A nanobody against a DUF4258 domain protein

The target, a DUF4258 domain-containing protein from Rhodospirillales: MYEDEAETIRTMMRARARIIYSKHADRERMPEREITDRDVRTVLETCLEITQIRENDQGPVWSVEGHDLDGRRLRICVAVKARRNIVIVVTTIELK

The starting nanobody: EVQLVESGGGLVQAGGSLRLSCVASGITIDGDLLAWYRQPPGNERDWVATIFDEDTDYADSVKGRFTVSRDNAKNTLYLQMNSLEPEDTATYYCWDLDSMIWGQGTLVTVSS

In silico complex, binder last:
């Protein structure tokens, strides 16, 4: 259970965090699933839960889950730079 | 080691004012994203205010009455609370989002 991490995301979004998209998310995953910046922001702002935190060679990646405006269930995988109020979207996944 | 220490709480009559302080050690809070939360007795912790650089945001219930600020030279976050109401009674916490460290809290009791 990652409730502090979920609240971190919600608080960052309240503070209008800058969202930066990786080339993979922007060029591949989001167009494939017709996922927009607004969809991503909706999921992050509500941040229903964080299901996983995985370490990779560039640091921890958080799997944020929620629903977009159309009701689709999405997983937004992010790297969080809380001190600079930046959320880096590493990939997006449509769940079913 | 990161530590956050809240102070300035106490008993105050409705309509009164208090200023809370949160002194940070182990980190420098200059420009960082920090928040105030409060936990009313028997309830969950609620977001109160956020400061990032010079930008501030407030929960609707405290907007216009509370002001968050920071003093970088003292590595201290402040919450100025004016026009206090009994529903403002809570333990107030500062929170560093990067380290996810909470302070011990400072109790504010507003009597009617």
């Amino acid at each position: 259970m990652y409730e502090d991490e979920a609240e971190t995301i919600r608080t960052m979004m309240r503070a209008r965090a800058r969202i930066i998209y990786s080339k993979h998310a922007d060029r591949e995953r989001m167009p494939e699933r017709e996922i927009t910046d607004r969809d991503v922001r909706t999921v992050l702002e509500t941040c229903l839960e964080i299901t996983q935190i995985r370490e990779n060679d560039q640091g921890p990646v958080w799997s944020v889950e929620g629903h977009d405006l159309d009701g689709r269930r999405l997983r937004i995988c992010v790297a969080v730079k809380a001190r600079r109020n930046i959320v880096i979207v590493v990939t997006t996944i449509e769940l079913k | 080691e990161v530590q956050l220490v809240e102070s300035g709480g106490g008993l105050v009559q409705a309509g009164g004012s208090l200023r809370l302080s949160c002194v940070a050690s182990g980190i420098t809070i200059d420009g960082d994203l920090l928040a105030w939360y409060r936990q009313p007795p028997g309830n969950e912790r609620d977001w109160v205010a956020t400061i990032f650089d010079e930008d501030t945001d407030y929960a609707d219930s405290v907007k216009g009455r509370f002001t968050v600020s920071r003093d970088n030279a003292k590595n201290t976050l402040y919450l100025q609370m004016n026009s206090l109401e009994p529903e403002d009674t809570a333990t107030y916490y500062c929170w560093d989002l990067d380290s996810m460290i909470w302070g011990q809290g400072t109790l504010v009791t507003v009597s009617s």

The site has two parts. One is a helical stretch of the target bearing D4, E5, E7, T8, T11, M12, R14 and A15, followed by R16 in a loop. The other comprises the helical residues A82, R83 and R84 and the strand residue N85. The nanobody meets them with all three CDR loops and with its framework residues Y37 and W47. Numbering runs sequentially along each chain and follows no antibody scheme. All structures and changes in binding described here are computed, and none is confirmed by measurement.

1. The first variant combines T28E in CDR1 with F52S in CDR2. All told, it is predicted to bind much more weakly than the starting design. Originally the backbone of T28 hydrogen bonds to target R83, and F52 packs against target R84 and N85. The variant cannot be placed on the target with confidence. Losing the broad aromatic surface at 52 is a plausible cause, but the two substitutions cannot be judged separately.

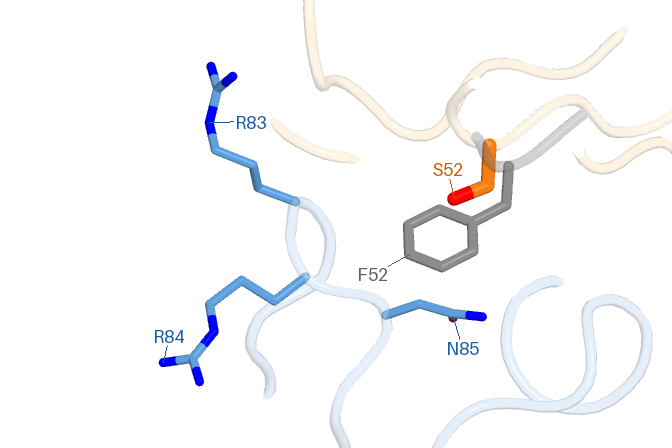
F52S near target R83, R84 and N85, with the old side chain in gray, the new one in orange and the target's residues in blue. Dashes in these pictures mark polar contacts in a single prediction; only those that persist from model to model count as bonds in the text.

2. Following G31L in CDR1 and D98N in CDR3, the modelled complex is about as stable as before. L31 packs on target R83, which the glycine only grazes. N98 also rests on R83 but gives up the aspartate's contact with target A82, and binder D32 stops packing on R83. The gains and losses around this arginine may simply cancel. The starting design is retained.

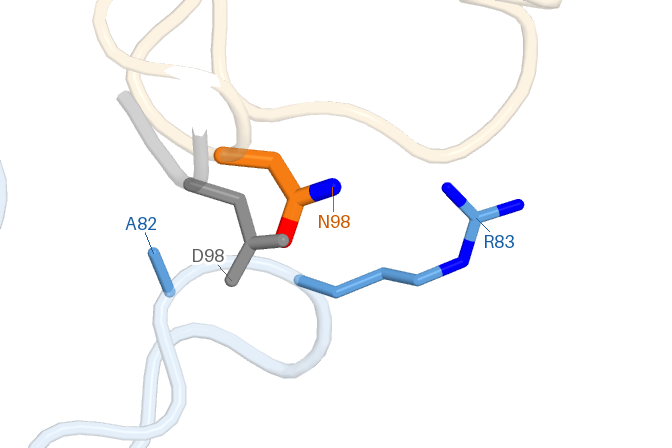
D98N beside target A82 and R83.

3. L33W, in CDR1, probably makes a far looser complex than the starting design. L33 lies against target M12 and N85, bridging the two parts of the site, whereas the tryptophan variant has no reliable pose. The likely reading is that a space suited to leucine cannot take a large, rigid indole ring.

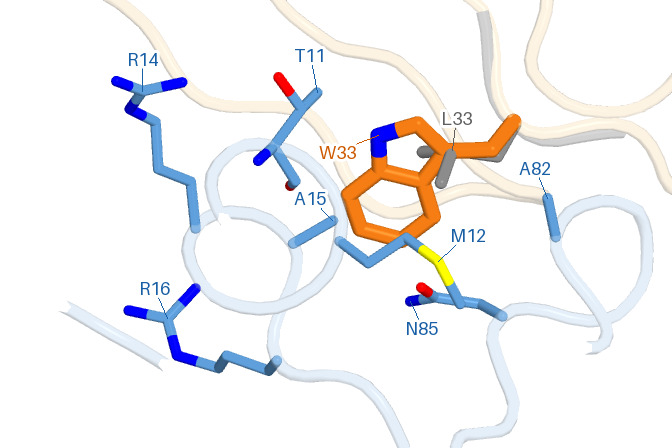
L33W laid onto the earlier design's pose, among target residues including T11, M12, A15 and N85.

4. The variant with L97F and M100P, both in CDR3, is predicted to bind much more weakly. In the starting design L97 packs on target T8 and T11, and M100 on target E5. After the substitutions no convincing complex emerges. Phenylalanine could crowd the helix and proline could distort the loop, and this variant does not distinguish the two.

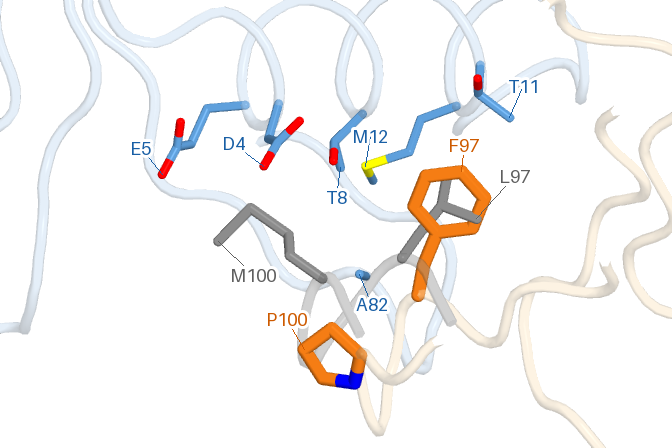
L97F and M100P with target residues including E5, T8 and T11.

5. With D57S in CDR2 and D98W in CDR3, the computed stability is essentially unchanged. D57 forms a salt bridge with target R16, while S57 hydrogen bonds to R16 and to the backbone of target R14. W98 packs on target R83 but not A82, and binder D32 again loses its packing on R83. Neutral hydrogen bonds may be an adequate replacement for the salt bridge, although one substitution could be masking the other. Neither is kept.

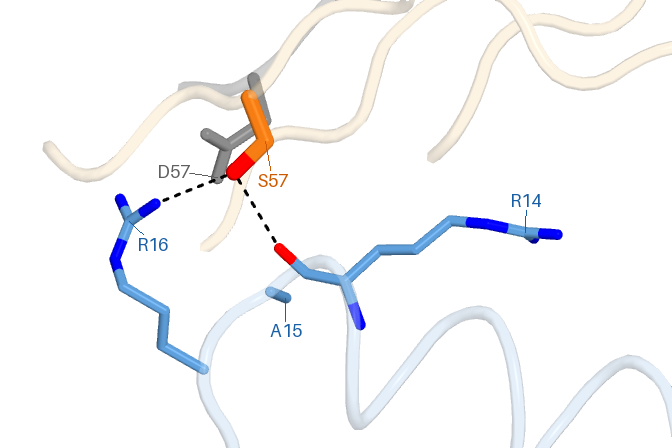
D57S beside target R14, A15 and R16.

6. D57N alone probably gives a tighter complex than the starting design. The salt bridge to target R16 becomes a hydrogen bond, and binder T50 now packs on target A15. Asparagine has nearly the shape of aspartate but costs less to remove from water, which may let CDR2 settle closer to the target. A charge pair is evidently not always preferable to a neutral polar contact. This variant becomes the best design so far.

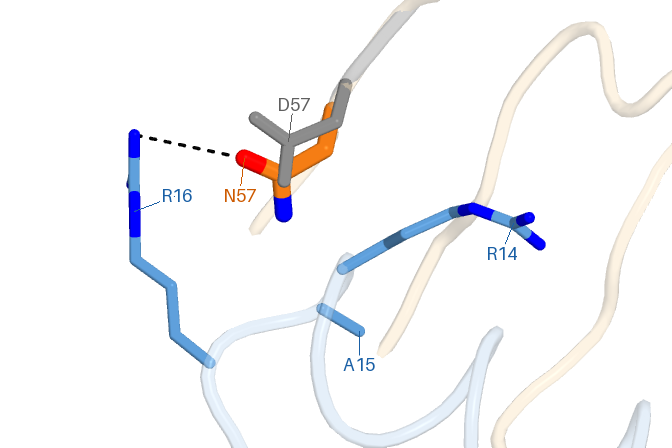
D57N beside target R14, A15 and R16.

7. Adding L97F and D98Y gives a variant expected to bind far more weakly than the best design so far. The packing of L97 on target T8 and T11, and of D98 on target R83, gives way to an uncertain pose. L97F has now appeared in two heavily penalized pairs, which casts suspicion on it without isolating it.

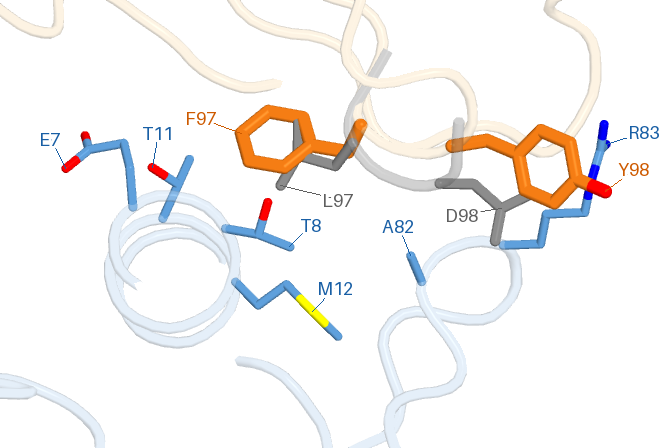
L97F and D98Y with target residues including T8, T11 and R83.

8. Following N57D and L97V, the modelled complex is much less stable. The return to aspartate restores the salt bridge with target R16, and the contact of binder T50 with target A15 disappears. V97 still packs on target T8 and T11, and binder L33 now reaches T11 too. Undoing D57N should account for some of the loss. Its size suggests that the shorter valine also fits less well, despite keeping leucine's partners.

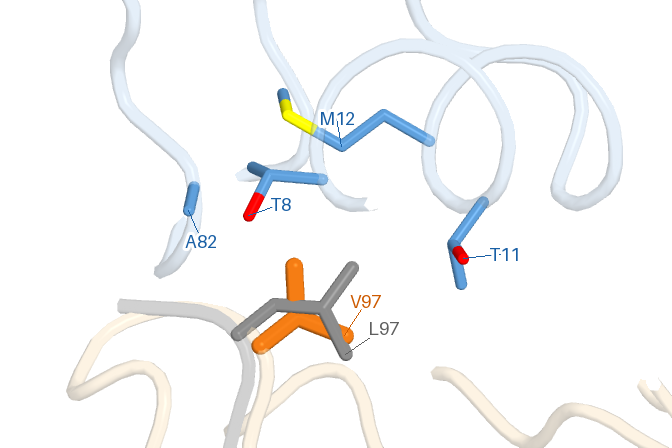
L97V facing target T8, T11, M12 and A82.

9. L97F on its own is probably far looser than the best design so far. With leucine's packing on target T8 and T11 replaced, the nanobody again finds no dependable position. This substitution is therefore sufficient to explain the losses in variants 4 and 7, which say little about their other substitutions. The flat, bulky ring presumably does not fit against the helix.

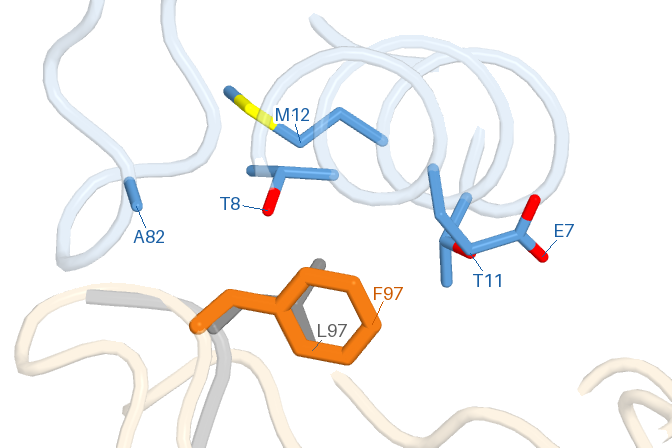
L97F facing target E7, T8, T11, M12 and A82.

10. All told, the F52Q and M100K variant is predicted to bind much more weakly. Q52 hydrogen bonds to the backbone of target R83, in place of phenylalanine's packing on R84 and N85. M100 lies against target D4 and E5 in the best design so far, but K100 only brushes E5 and forms no salt bridge with these acids. Both positions trade nonpolar packing for a polar group, and either or both may be responsible.

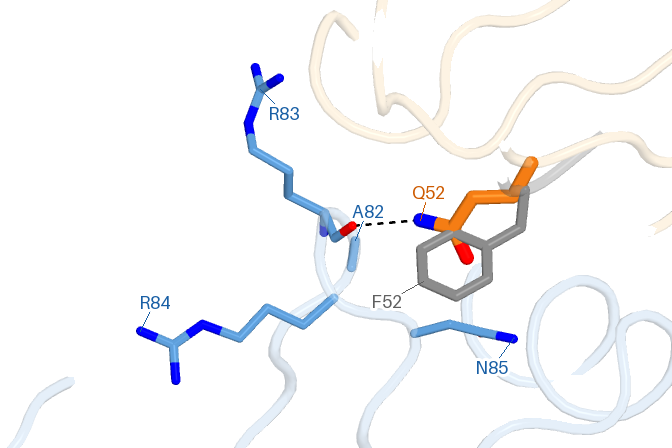
F52Q near target A82, R83, R84 and N85.

11. Following N57L and D98M, the complex is expected to be far less stable. N57 hydrogen bonds to target R16 and D98 packs on target R83, but the variant's binding geometry is unresolved. Leucine cannot make that hydrogen bond, which makes it a reasonable suspect, particularly as position 98 has accepted other uncharged residues. The methionine cannot be excluded, however.

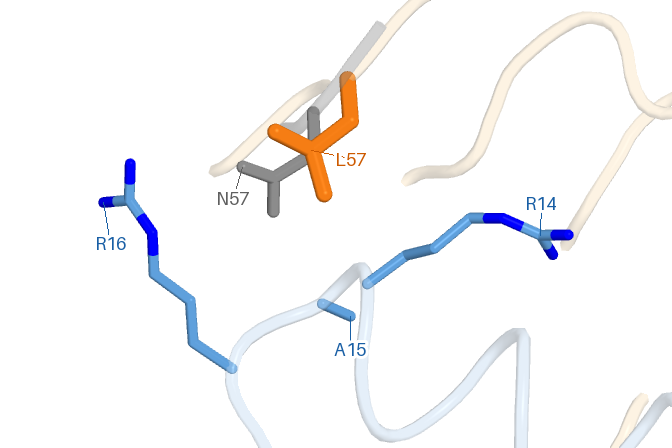
N57L beside target R14, A15 and R16.

12. The pair D32N in CDR1 and D55E in CDR2 is probably tighter than the best design so far. N32 hydrogen bonds to target R83, where the aspartate forms a salt bridge. E55 just reaches target A15, whereas D55 has no persistent contact. As at position 57, an amide replaces an acid facing an arginine and may be cheaper to bury, but the gain cannot be assigned to either substitution. Both are carried forward with N57 in the new best design so far.

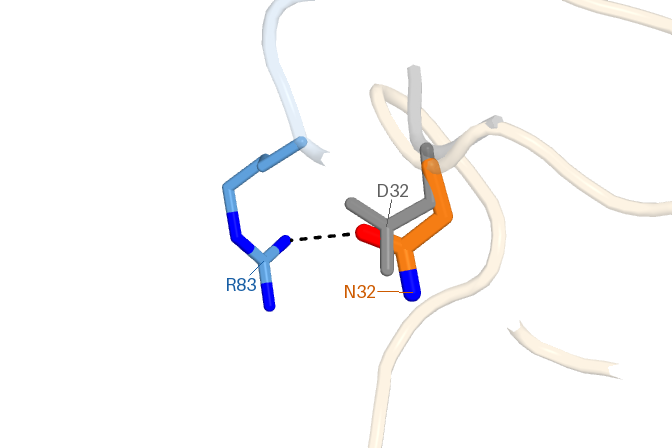
D32N beside target R83.

13. The L97S variant is predicted to bind much more weakly. Serine makes only glancing contact with target T8 and A82, where leucine packs on T8 and T11. Binder L33 picks up T11, but binder T50 loses target A15 and binder W95 loses target E7. A small polar residue apparently leaves the space underfilled, and the disturbance spreads to other parts of the interface.

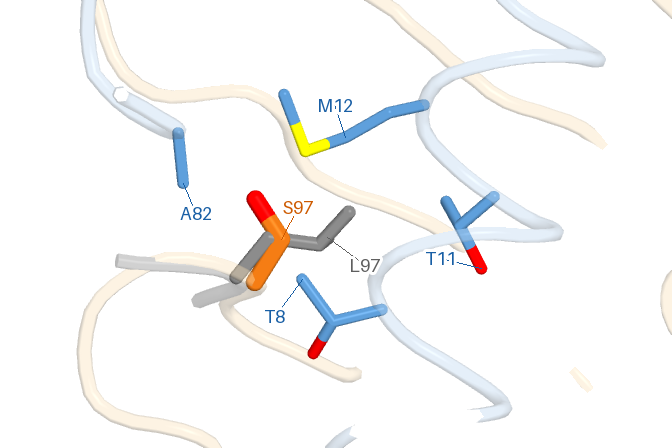
L97S facing target T8, T11, M12 and A82.

14. Following W95R in CDR3, the modelled complex is about equally stable. Tryptophan packs on target E7 and T8, while arginine hydrogen bonds to T8 and to the backbone of target D4. Binder Y37 loses its hydrogen bond to E7. The new polar contacts seem to repay what is lost, but the positive charge brings no net advantage at this acidic end of the helix. W95 stays.

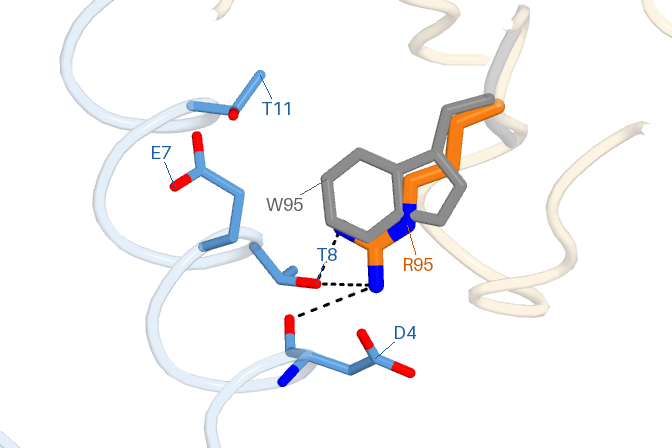
W95R near target D4, E7, T8 and T11.

15. E55Y with N57S is probably far looser than the best design so far. The starting point has E55 grazing target A15 and N57 hydrogen bonded to target R16, and the variant yields no trustworthy pose. Serine at 57 is compatible with the complex in variant 5, so the bulky tyrosine is the likelier cause, though that comparison involves a different background.

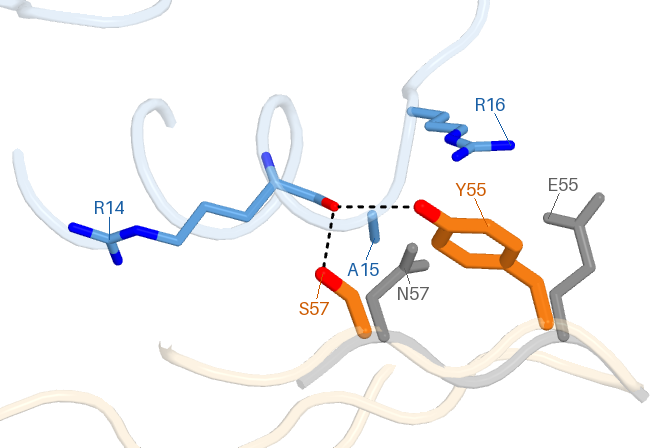
E55Y and N57S near target R14, A15 and R16.

16. All told, the F52L and M100P variant is expected to bind much more weakly. L52 keeps phenylalanine's contact with target N85 but not with R84. P100 makes no lasting contact, leaving target D4 and E5 without the methionine's packing. Both replacements are nonpolar, so the loss suggests that reach and shape matter at one or both positions.

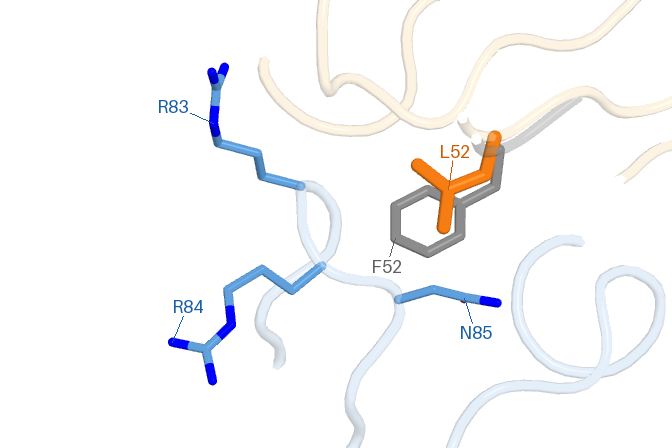
F52L near target R83, R84 and N85.

17. Following T28Q and E55P, the computed complex is much less stable. By this stage T28 only skims target R83, and Q28 has no regular partner. P55 replaces the glutamate's light touch on target A15 with a backbone hydrogen bond to R16, while binder N57 loses its own bond to R16. Proline may reshape CDR2 at the expense of N57, although a contribution from T28Q remains possible.

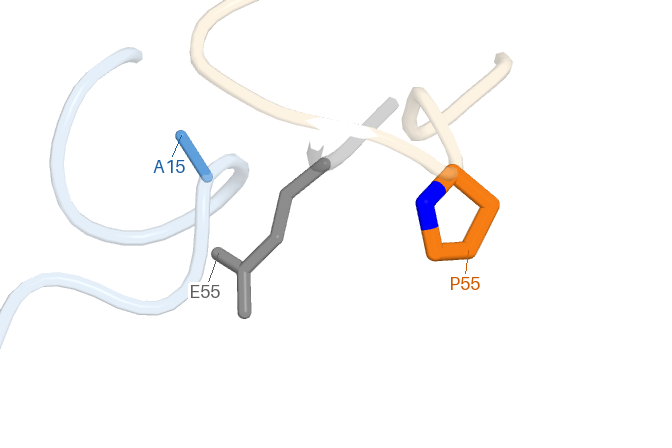
E55P near target A15.

18. N32F is probably indistinguishable from the best design so far. The hydrogen bond to target R83 is exchanged for packing on the same arginine, a natural partner for an aromatic ring. Elsewhere in the binder, I27 gains packing on R83, L33 gains packing on target N85, and D96 forms a salt bridge with R83. These additions yield no predicted benefit, for reasons the contacts do not reveal, and N32 is retained.

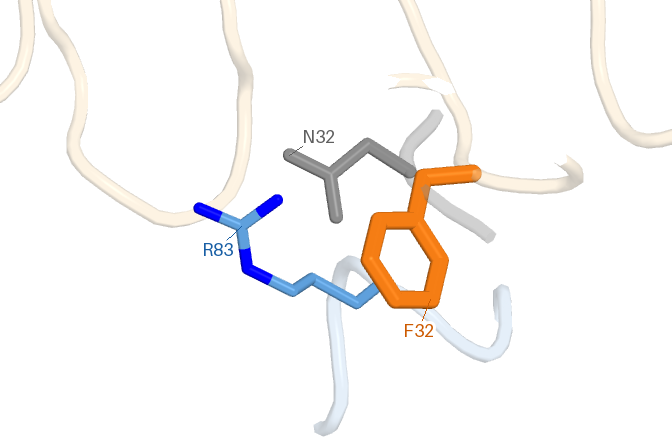
N32F beside target R83.

19. The L97I variant is predicted to bind more weakly, though the loss is smaller than with the other replacements at this position. Isoleucine keeps the packing on target T8 and T11 and adds M12. The contacts alone do not explain the decline. Since isoleucine matches leucine in size, its branching next to the backbone, shared with valine, may be what fits poorly.

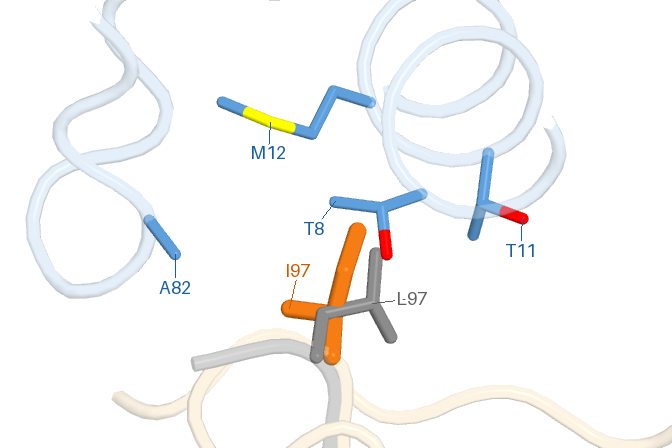
L97I facing target T8, T11, M12 and A82.

The best design overall is variant 12, which carries D32N, D55E and D57N. It is predicted to bind much more strongly than the starting design, and its modelled interface is moderately confident.

The final sequence: EVQLVESGGGLVQAGGSLRLSCVASGITIDGNLLAWYRQPPGNERDWVATIFDEETNYADSVKGRFTVSRDNAKNTLYLQMNSLEPEDTATYYCWDLDSMIWGQGTLVTVSS

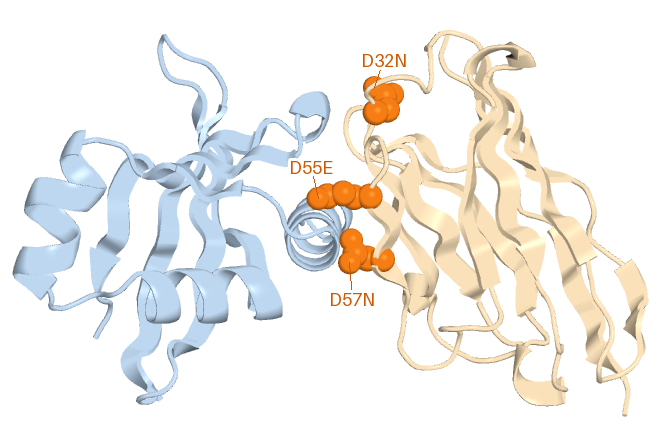
The whole final complex, with the target in pale blue, the binder in pale orange and the side chains that differ from the start as orange spheres.

Against this target, the predictions favor closely fitted nonpolar side chains along the helix. Leucine at binder position 97, on target T8 and T11, is the clearest preference, with larger, smaller and differently branched replacements all faring worse. L33, on target M12, should not be enlarged to tryptophan. F52 on target R84 and N85 and M100 on target D4 and E5 also appear worth keeping, although they are changed only in pairs. Binder Y37 on target E7 and T11, W47 on R14 and T50 on A15 support the interface but are never varied.

Opposite the target's arginines, the predictions favor neutral hydrogen-bonding amides over acids: N57 at R16, and less certainly N32 at R83, which arrives together with E55. There is more latitude at 32, which accepts phenylalanine, at 95, which accepts arginine, and apparently at 98, where the final aspartate packs on R83 and forms a salt bridge with it. Leucine at 57 and tyrosine or proline at 55 occur only in strongly disfavored pairs and are best avoided. Additional contacts or complementary charges do not by themselves improve predicted binding at this site.